The starting design is a 123-residue nanobody that sits against its target, a RelE/StbE family addiction module toxin from Pseudomonadota, almost entirely through CDR3. Part of that loop pairs with a target strand, backbone to backbone, and part lays hydrophobic side chains on the neighbouring helices.

Target sequence: MENKIEWTQKAIRELSKIDRRYHTAIRNKVNQLATFPQVNLDVKHLDGSTYRLRHGDYRIFFQYIEEVPKIIKIQKISRRTSQTYKN

Starting nanobody: EVQLVESGGGVVQPGGSLRLSCAASGFTFSTMRMYWYRQAAGIERELIASISSSGNTYYVDSVKGRFTISRDNSENTMYLQMNSLRAEDTGLYYCAASGLVSVGPLKLYVTYWGQGTLVTVSS

Modelled complex:
Amino acid sequence: MENKIEWTQKAIRELSKIDRRYHTAIRNKVNQLATFPQVNLDVKHLDGSTYRLRHGDYRIFFQYIEEVPKIIKIQKISRRTSQTYKN
Amino acid sequence: EVQLVESGGGVVQPGGSLRLSCAASGFTFSTMRMYWYRQAAGIERELIASISSSGNTYYVDSVKGRFTISRDNSENTMYLQMNSLRAEDTGLYYCAASGLVSVGPLKLYVTYWGQGTLVTVSS
Repeated sequence: MENKIEWTQKAIRELSKIDRRYHTAIRNKVNQLATFPQVNLDVKHLDGSTYRLRHGDYRIFFQYIEEVPKIIKIQKISRRTSQTYKN
Repeated sequence: EVQLVESGGGVVQPGGSLRLSCAASGFTFSTMRMYWYRQAAGIERELIASISSSGNTYYVDSVKGRFTISRDNSENTMYLQMNSLRAEDTGLYYCAASGLVSVGPLKLYVTYWGQGTLVTVSS
């Protein structure tokens, strides 16, 4: 059974700020998480149920919720060159 | 800005009634499925009722016949009428909304959450 993919308000706002020409590619890459963890994708486990998918210059942060139905919750999108590490 | 704001929670005796409201703004309310969830202390959040954009309702067995979900699309508000309240109904009650939202030409499935309103059923 495939995972249900849902987007948070934050992730929607962040996608909207990205150049339109990348929107379809990002959505299509995210949709491949429907078979997570059985995927051939650039995914890193961060902590708990949180993961990061890399797509081009973008990092897509998601939560994998193993309930019924299984849910991929897209939490955040940022650029790879952003200042994500400080302190 | 999307907001879901619950209200109407409080303290009530077993057998009593409460009416919860969820006021929505910042999205097209009429096209979204709306939900009530509750979370008791130390327990994961559970779905208790939902209502589709066309008004079709769902209830879990533990609340059927006691709770009624409704919506008023003209006021962008969902309600939960809770009757015959029991101690096990105590918890934090969350409003949620889900549906397809347009981002340019894309349709993305989105879920929005409120902050919750506390219901305490005690004698």

Numbering runs sequentially along each chain, without an antibody scheme. Binder Tyr109 and Thr111 make the backbone hydrogen bonds, both with target Trp7. Binder Leu108 and Val110 cover target Trp7 and Ile12, binder Val103 and Leu106 rest on the helices, and binder Val2 and Tyr112 meet target Gln9. Nothing here is measured in a lab: the structures are computed, and every effect is called from those predictions.

Trial 1 pairs Tyr109→His with Tyr112→Ser. The Tyr109 side chain lies on target Lys4 and Glu6 and hydrogen-bonds to the lysine, while Tyr112 rests on target Gln9. With these swaps, the binder is predicted to hold the target less firmly. No reliable bound arrangement emerges. Lost aromatic surface may be the cause, though neither swap can be singled out.

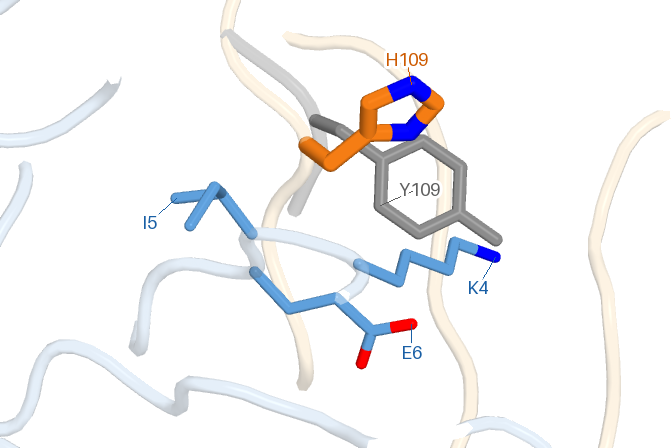
Tyr109→His, with the old side chain in gray, the new one in orange, and target Lys4, Ile5 and Glu6 in blue. Dashes in these pictures mark polar contacts in a single prediction; a bond that most other predictions lack is treated as absent in the text.

Trial 2 is Val110→Thr, at a valine that touches target Trp7 and Ile12. The predicted binding call is a gain, and this variant becomes the working design, the base for subsequent swaps. Thr110 stays on target Ile12 and adds hydrogen bonds to target Gln9 and the Trp7 backbone. Threonine is shaped like valine but carries a hydroxyl, so it probably fills the same space while satisfying nearby polar groups. Meanwhile, binder Val2 leaves target Gln9, and binder Val103 and Leu108 ease off target Ile12.

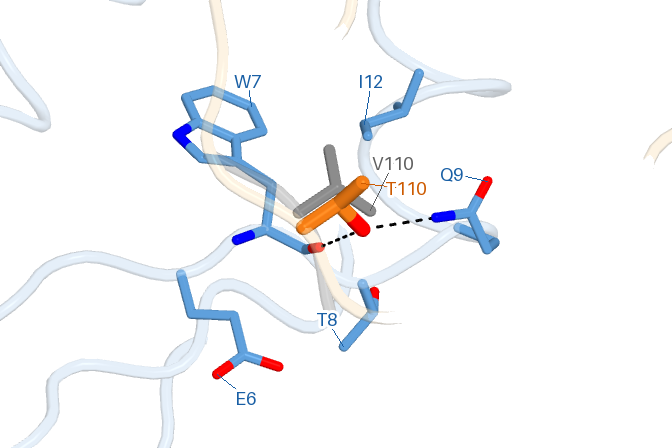
Val110→Thr beside target Trp7, Gln9 and Ile12.

Trial 3 combines Pro105→Asp and Tyr109→Arg. The proline has no consistent partner, and the tyrosine lies on target Lys4 and Glu6. In the working design, the pair seems unfavorable to predicted binding. Asp105 forms a salt bridge with target Arg20. Arg109 keeps the backbone pairing and the contact with target Glu6 but loses target Lys4, plausibly because two positive side chains make poor neighbours.

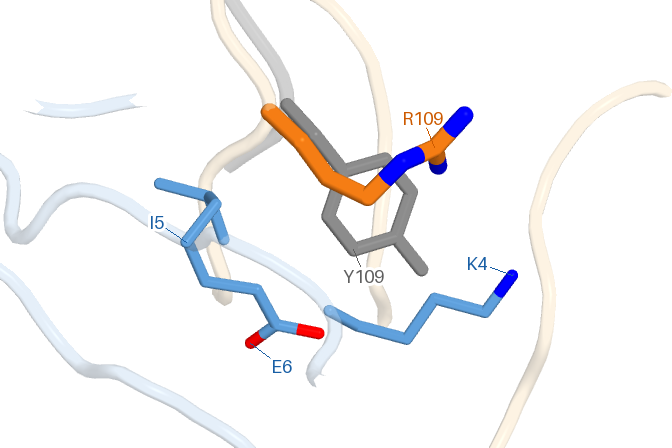
Tyr109→Arg beside target Lys4, Ile5 and Glu6.

Trial 4 is Leu108→Lys, replacing a side chain that leans on target Trp7. With lysine here, the modelled hold is far less firm. The binder has no dependable placement, and a likely reason is the cost of pushing a charge into a hydrophobic patch.

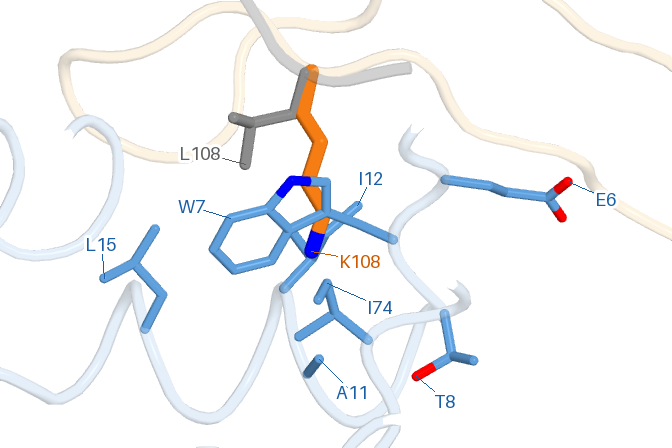
Leu108→Lys, laid onto the earlier design's pose, near target Trp7, Ile12 and Leu15.

Trial 5 makes Leu108→Val at the same contact with target Trp7. The computed call is a loss. Val108 touches target Trp7 and Ile12, binder Val103 gains target Leu15 and Ser16, and binder Leu106 gains target Thr24. These contacts don't explain the drop, although the shorter valine may fill the space less well.

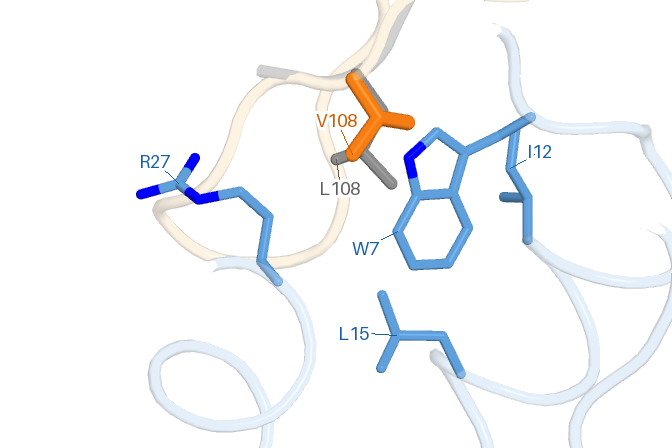
Leu108→Val among target Trp7, Ile12, Leu15 and Arg27.

Trial 6 brings in Val101→Trp and Leu108→Phe. Val101 only grazes target Ile12, and Leu108 sits on target Trp7. Together the swaps look highly unfavorable to modelled binding. No convincing complex is predicted. Two larger rings may overcrowd this surface, but either one could be responsible.

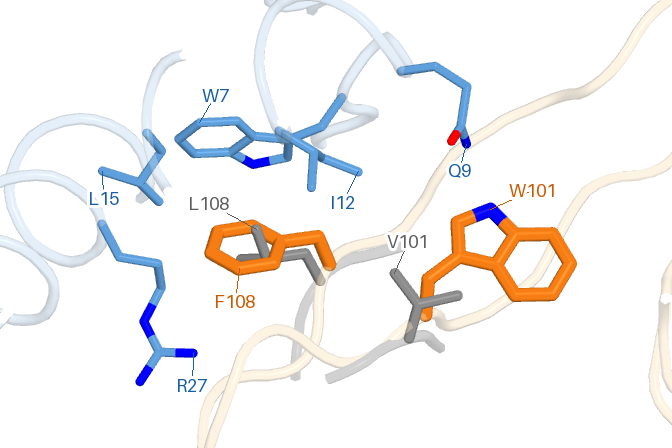
Val101→Trp and Leu108→Phe near target Trp7, Ile12 and Leu15.

Trial 7 joins Tyr109→Arg to Thr110→Val. Tyr109 hydrogen-bonds to target Lys4, and Thr110 to target Gln9 and the Trp7 backbone. With both replaced, the binder is expected to hold much less firmly. Arg109 keeps only its backbone bond, and Val110 merely brushes the target. Binder Val2 and Val103 regain their contacts with target Gln9 and Ile12, but binder Glu44 comes near the like charge of target Glu67. Losing side-chain hydrogen bonds at adjacent positions probably loosens the strand.

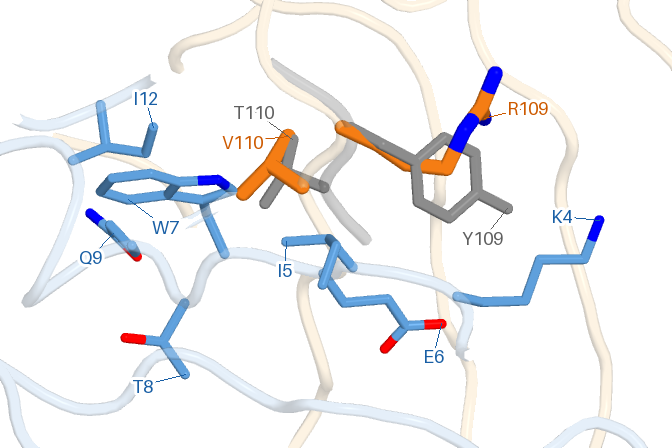
Tyr109→Arg and Thr110→Val along target Lys4, Glu6, Trp7 and Gln9.

Trial 8 is Thr110→Glu, where the threonine nestles against target Trp7, Gln9 and Ile12. The predicted call is a large loss. There is no trustworthy pose to inspect, but glutamate is probably too long and too charged for a spot so near the target backbone.

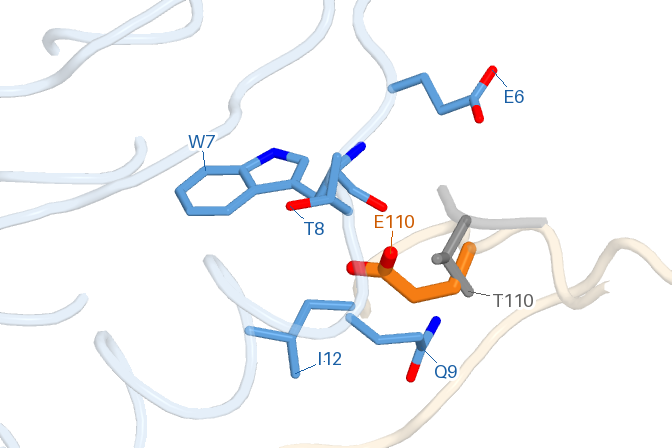
Thr110→Glu, laid onto the earlier design's pose, by target Trp7, Gln9 and Ile12.

Trial 9 couples Thr110→Val with Tyr112→Phe. Both old residues contact target Gln9, the threonine through a hydrogen bond. Placed in the working design, the pair appears strongly unfavorable to computed binding. Each swap removes a hydroxyl, and the docking becomes uncertain. Undoing trial 2 probably contributes, while the share due to phenylalanine is unknown.

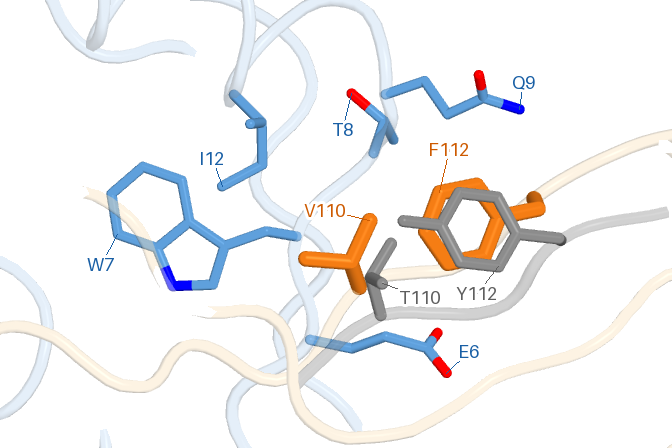
Thr110→Val and Tyr112→Phe near target Trp7, Gln9 and Ile12.

Trial 10 takes Tyr109→Arg alone, removing the ring that lies across target Lys4 and Glu6. With this swap, the predicted hold is less firm. Arg109 retains just the backbone bond to target Trp7, although binder Val101 and Val103 settle onto target Ile12 and Leu15, respectively. A flexible cation seems a poor substitute for a flat ring here. The drop is smaller than in trial 7, which supports a role for Thr110 there.

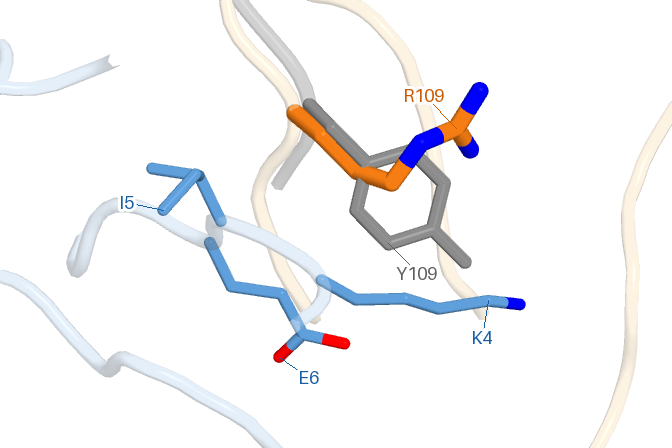
Tyr109→Arg opposite target Lys4, Ile5 and Glu6.

Trial 11 is Tyr112→His, at the ring resting on target Gln9. The modelled binding call is a loss. His112 still touches that glutamine and even adds a hydrogen bond to it, so the contacts don't account for the result. In general, a new hydrogen bond can be worth little when both partners must give up water to form it.

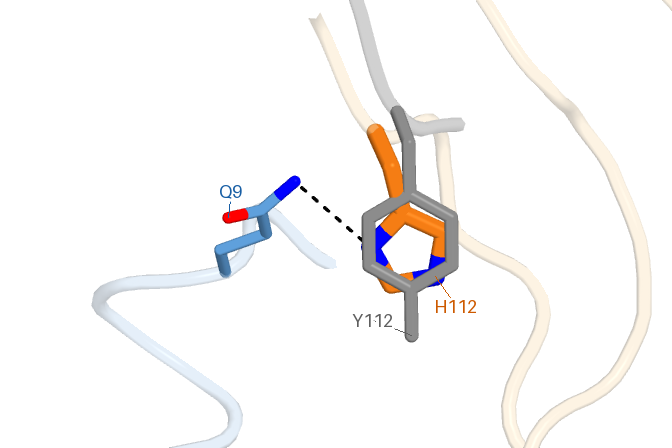
Tyr112→His next to target Gln9.

Trial 12 makes Val103→Leu and Lys107→Gly. Val103 skims target Ile12, Leu15, Ser16 and His23, and Lys107 has no lasting contact. The combination seems unfavorable to predicted binding. Leu103 presses on target Leu15, Ser16 and His23, Gly107 grazes target Arg27, and binder Leu108 regains target Ile12. Glycine's flexibility might offset the added packing, but the swaps are not tested separately.

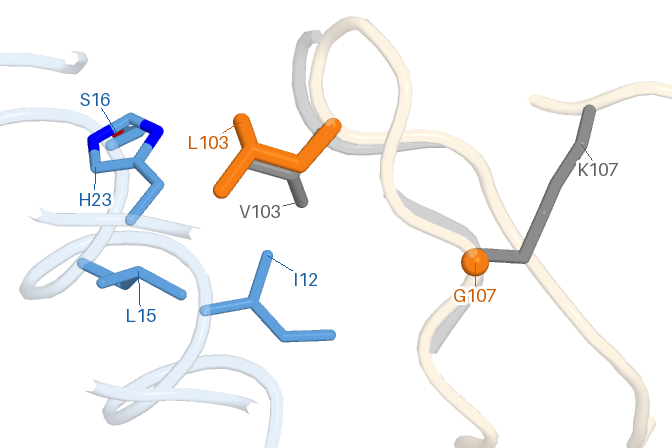
Val103→Leu and Lys107→Gly with target Ile12, Leu15, Ser16 and His23.

Trial 13 is Leu106→Lys, at a leucine lying against target His23 and Arg27. With the lysine, the binder is predicted to hold far less firmly. It finds no well-defined position, presumably because a nonpolar contact has become a positive charge beside the target's arginine.

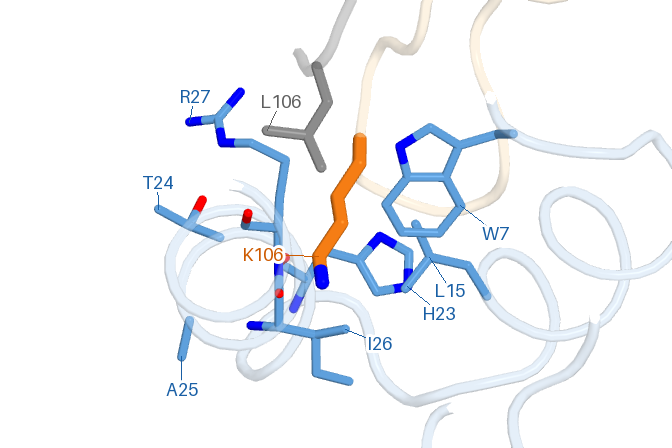
Leu106→Lys, laid onto the earlier design's pose, near target His23, Thr24 and Arg27.

Trial 14 pairs Tyr109→Thr with Thr110→Leu. The tyrosine covers target Lys4 and Glu6, and the threonine meets target Trp7, Gln9 and Ile12. The computed call is a large loss. The complex is too uncertain to read contacts from. The missing ring at 109, the trade of a hydroxyl for bulk at 110, or both could be to blame.

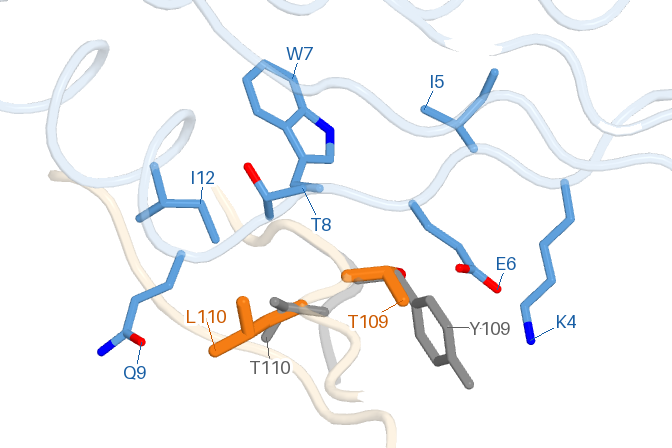
Tyr109→Thr and Thr110→Leu along target Lys4, Glu6, Trp7 and Ile12.

Trial 15 is Thr111→Glu, replacing a hydrogen-bond partner of target Glu6. In the working design, this looks very unfavorable to modelled binding. No credible pose results, which fits with repulsion between the two glutamates.

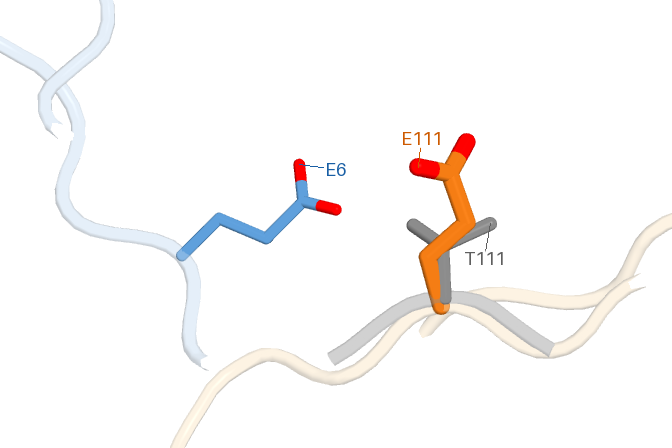
Thr111→Glu, laid onto the earlier design's pose, facing target Glu6.

Trial 16 is Thr110→Gly, deleting the side chain that bonds to target Trp7 and Gln9 and touches target Ile12. With glycine, the expected hold is less firm. Gly110 makes only glancing contact. Binder Thr111 trades its hydrogen bond to target Glu6 for packing there and a backbone bond with target Trp7, while binder Val103 gains target Ser16. That adjustment apparently cannot replace what the threonine supplies.

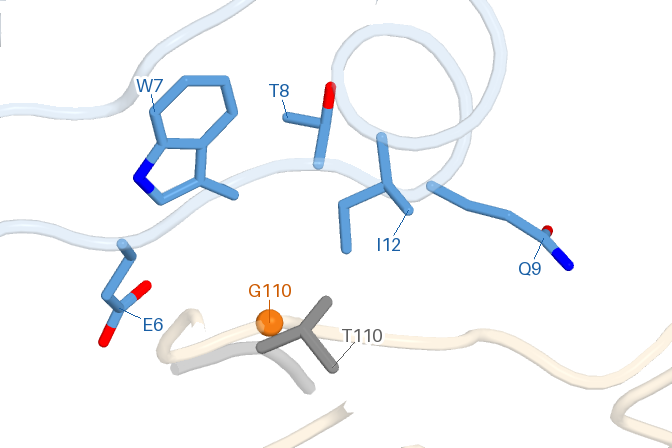
Thr110→Gly beside target Trp7, Gln9 and Ile12.

Trial 17 combines Thr111→Val and Tyr112→Ile. Thr111 hydrogen-bonds to target Glu6, and Tyr112 leans on target Gln9. The predicted call is a large gain, and both swaps join Thr110 in the working design. Val111 lies against target Glu6 and makes the backbone bond with target Trp7, while Ile112 keeps target Gln9. Binder Glu1 gains a salt bridge to target Arg13, and binder Val103 closes onto target Ile12 and Leu15. Thr110 loses its hydrogen bonds, and Tyr109 no longer bonds to target Lys4. Valine and isoleucine are β-branched and favor extended backbones, so a better-seated strand is a reasonable guess, with credit going to the pair.

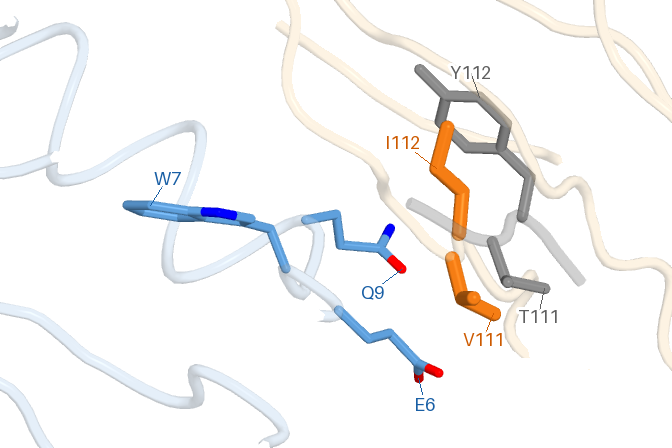
Thr111→Val and Tyr112→Ile against target Glu6, Trp7 and Gln9.

Trial 18 is Tyr109→Trp, where the tyrosine rests on target Lys4 and Glu6 and pairs with the target Trp7 backbone. The swap seems inconsequential for predicted binding, so tyrosine stays. Trp109 makes the same contacts, suggesting that a broad aromatic face matters more here than the hydroxyl.

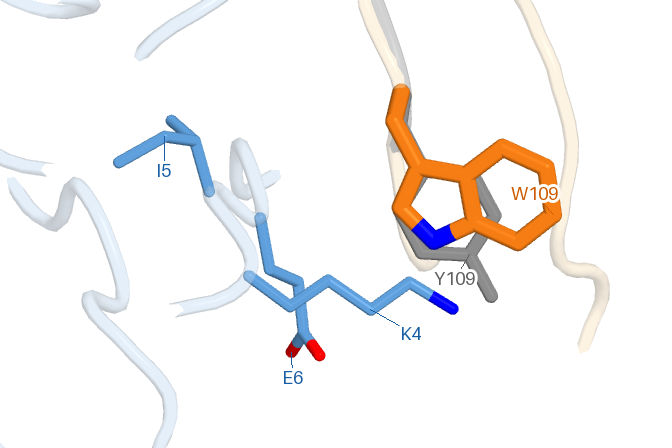
Tyr109→Trp beside target Lys4, Ile5 and Glu6.

Trial 19 makes Thr110→Ala and Val111→Leu. Thr110 now sits on target Trp7 and Ile12, and Val111 on target Glu6. With these swaps, the modelled hold is about as firm, and the working design is unchanged. Leu111 reproduces valine's contacts, while Ala110 scarcely reaches the target. Binder Val101 takes over from Val103 and Leu108 on target Ile12, and binder Tyr109 regains its hydrogen bond to target Lys4. Threonine may be easier to spare once its hydroxyl has stopped bonding to the target.

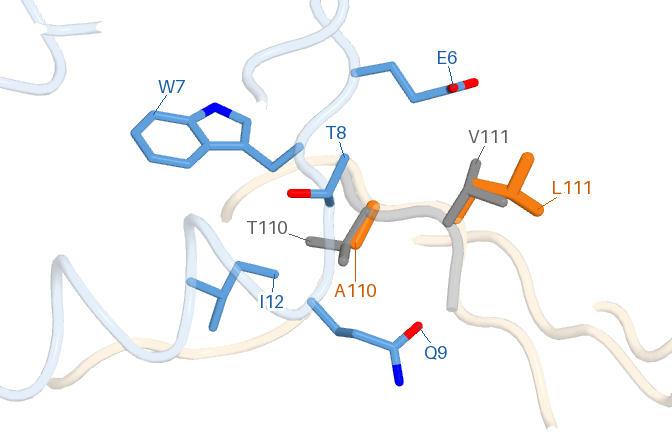
Thr110→Ala and Val111→Leu near target Glu6, Trp7 and Ile12.

The best design overall comes from trial 17. It carries Val110→Thr, Thr111→Val and Tyr112→Ile, has a confidently modelled interface, and is predicted to bind far better than the starting nanobody.

Final sequence: EVQLVESGGGVVQPGGSLRLSCAASGFTFSTMRMYWYRQAAGIERELIASISSSGNTYYVDSVKGRFTISRDNSENTMYLQMNSLRAEDTGLYYCAASGLVSVGPLKLYTVIWGQGTLVTVSS

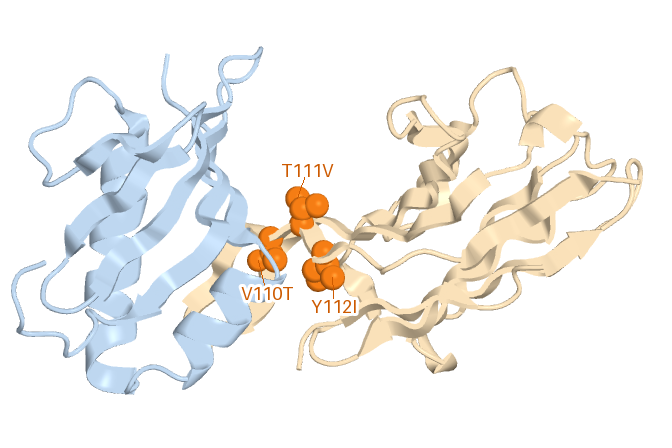
The whole final complex, with the target in pale blue, the binder in pale orange, and the side chains that differ from the start as orange spheres.

For this target, the predictions favor a CDR3 strand whose positions 109 and 111 pair with the backbone of target Trp7. Binder position 109 does best with a large aromatic, tyrosine or tryptophan, over target Lys4 and Glu6. Position 110 suits a compact residue: threonine beats valine and glycine, and alanine is tolerated alongside Leu111 and Ile112. At 111 and 112, the preference is for an aliphatic pair such as valine and isoleucine, against target Glu6 and Gln9.

On the helical side, the predictions favor keeping binder Leu108 on target Trp7, Ile12 and Arg27, binder Leu106 on target His23 and Arg27, and binder Val103 on target Ile12, Leu15 and Ser16. The framework adds a salt bridge from Glu1 to target Arg13 and a backbone hydrogen bond from Trp113 to target Gln9.

The clearest thing to avoid is charge at the binder's core contacts: lysine at 106 or 108, arginine at 109, and glutamate at 110 or 111 all weaken predicted binding. Valine at 108, histidine at 112, and bulky rings at 101 and 108 together are also disfavored. Several weaker variants gain contacts, so an extra hydrogen bond or salt bridge is not by itself a reason to expect tighter binding.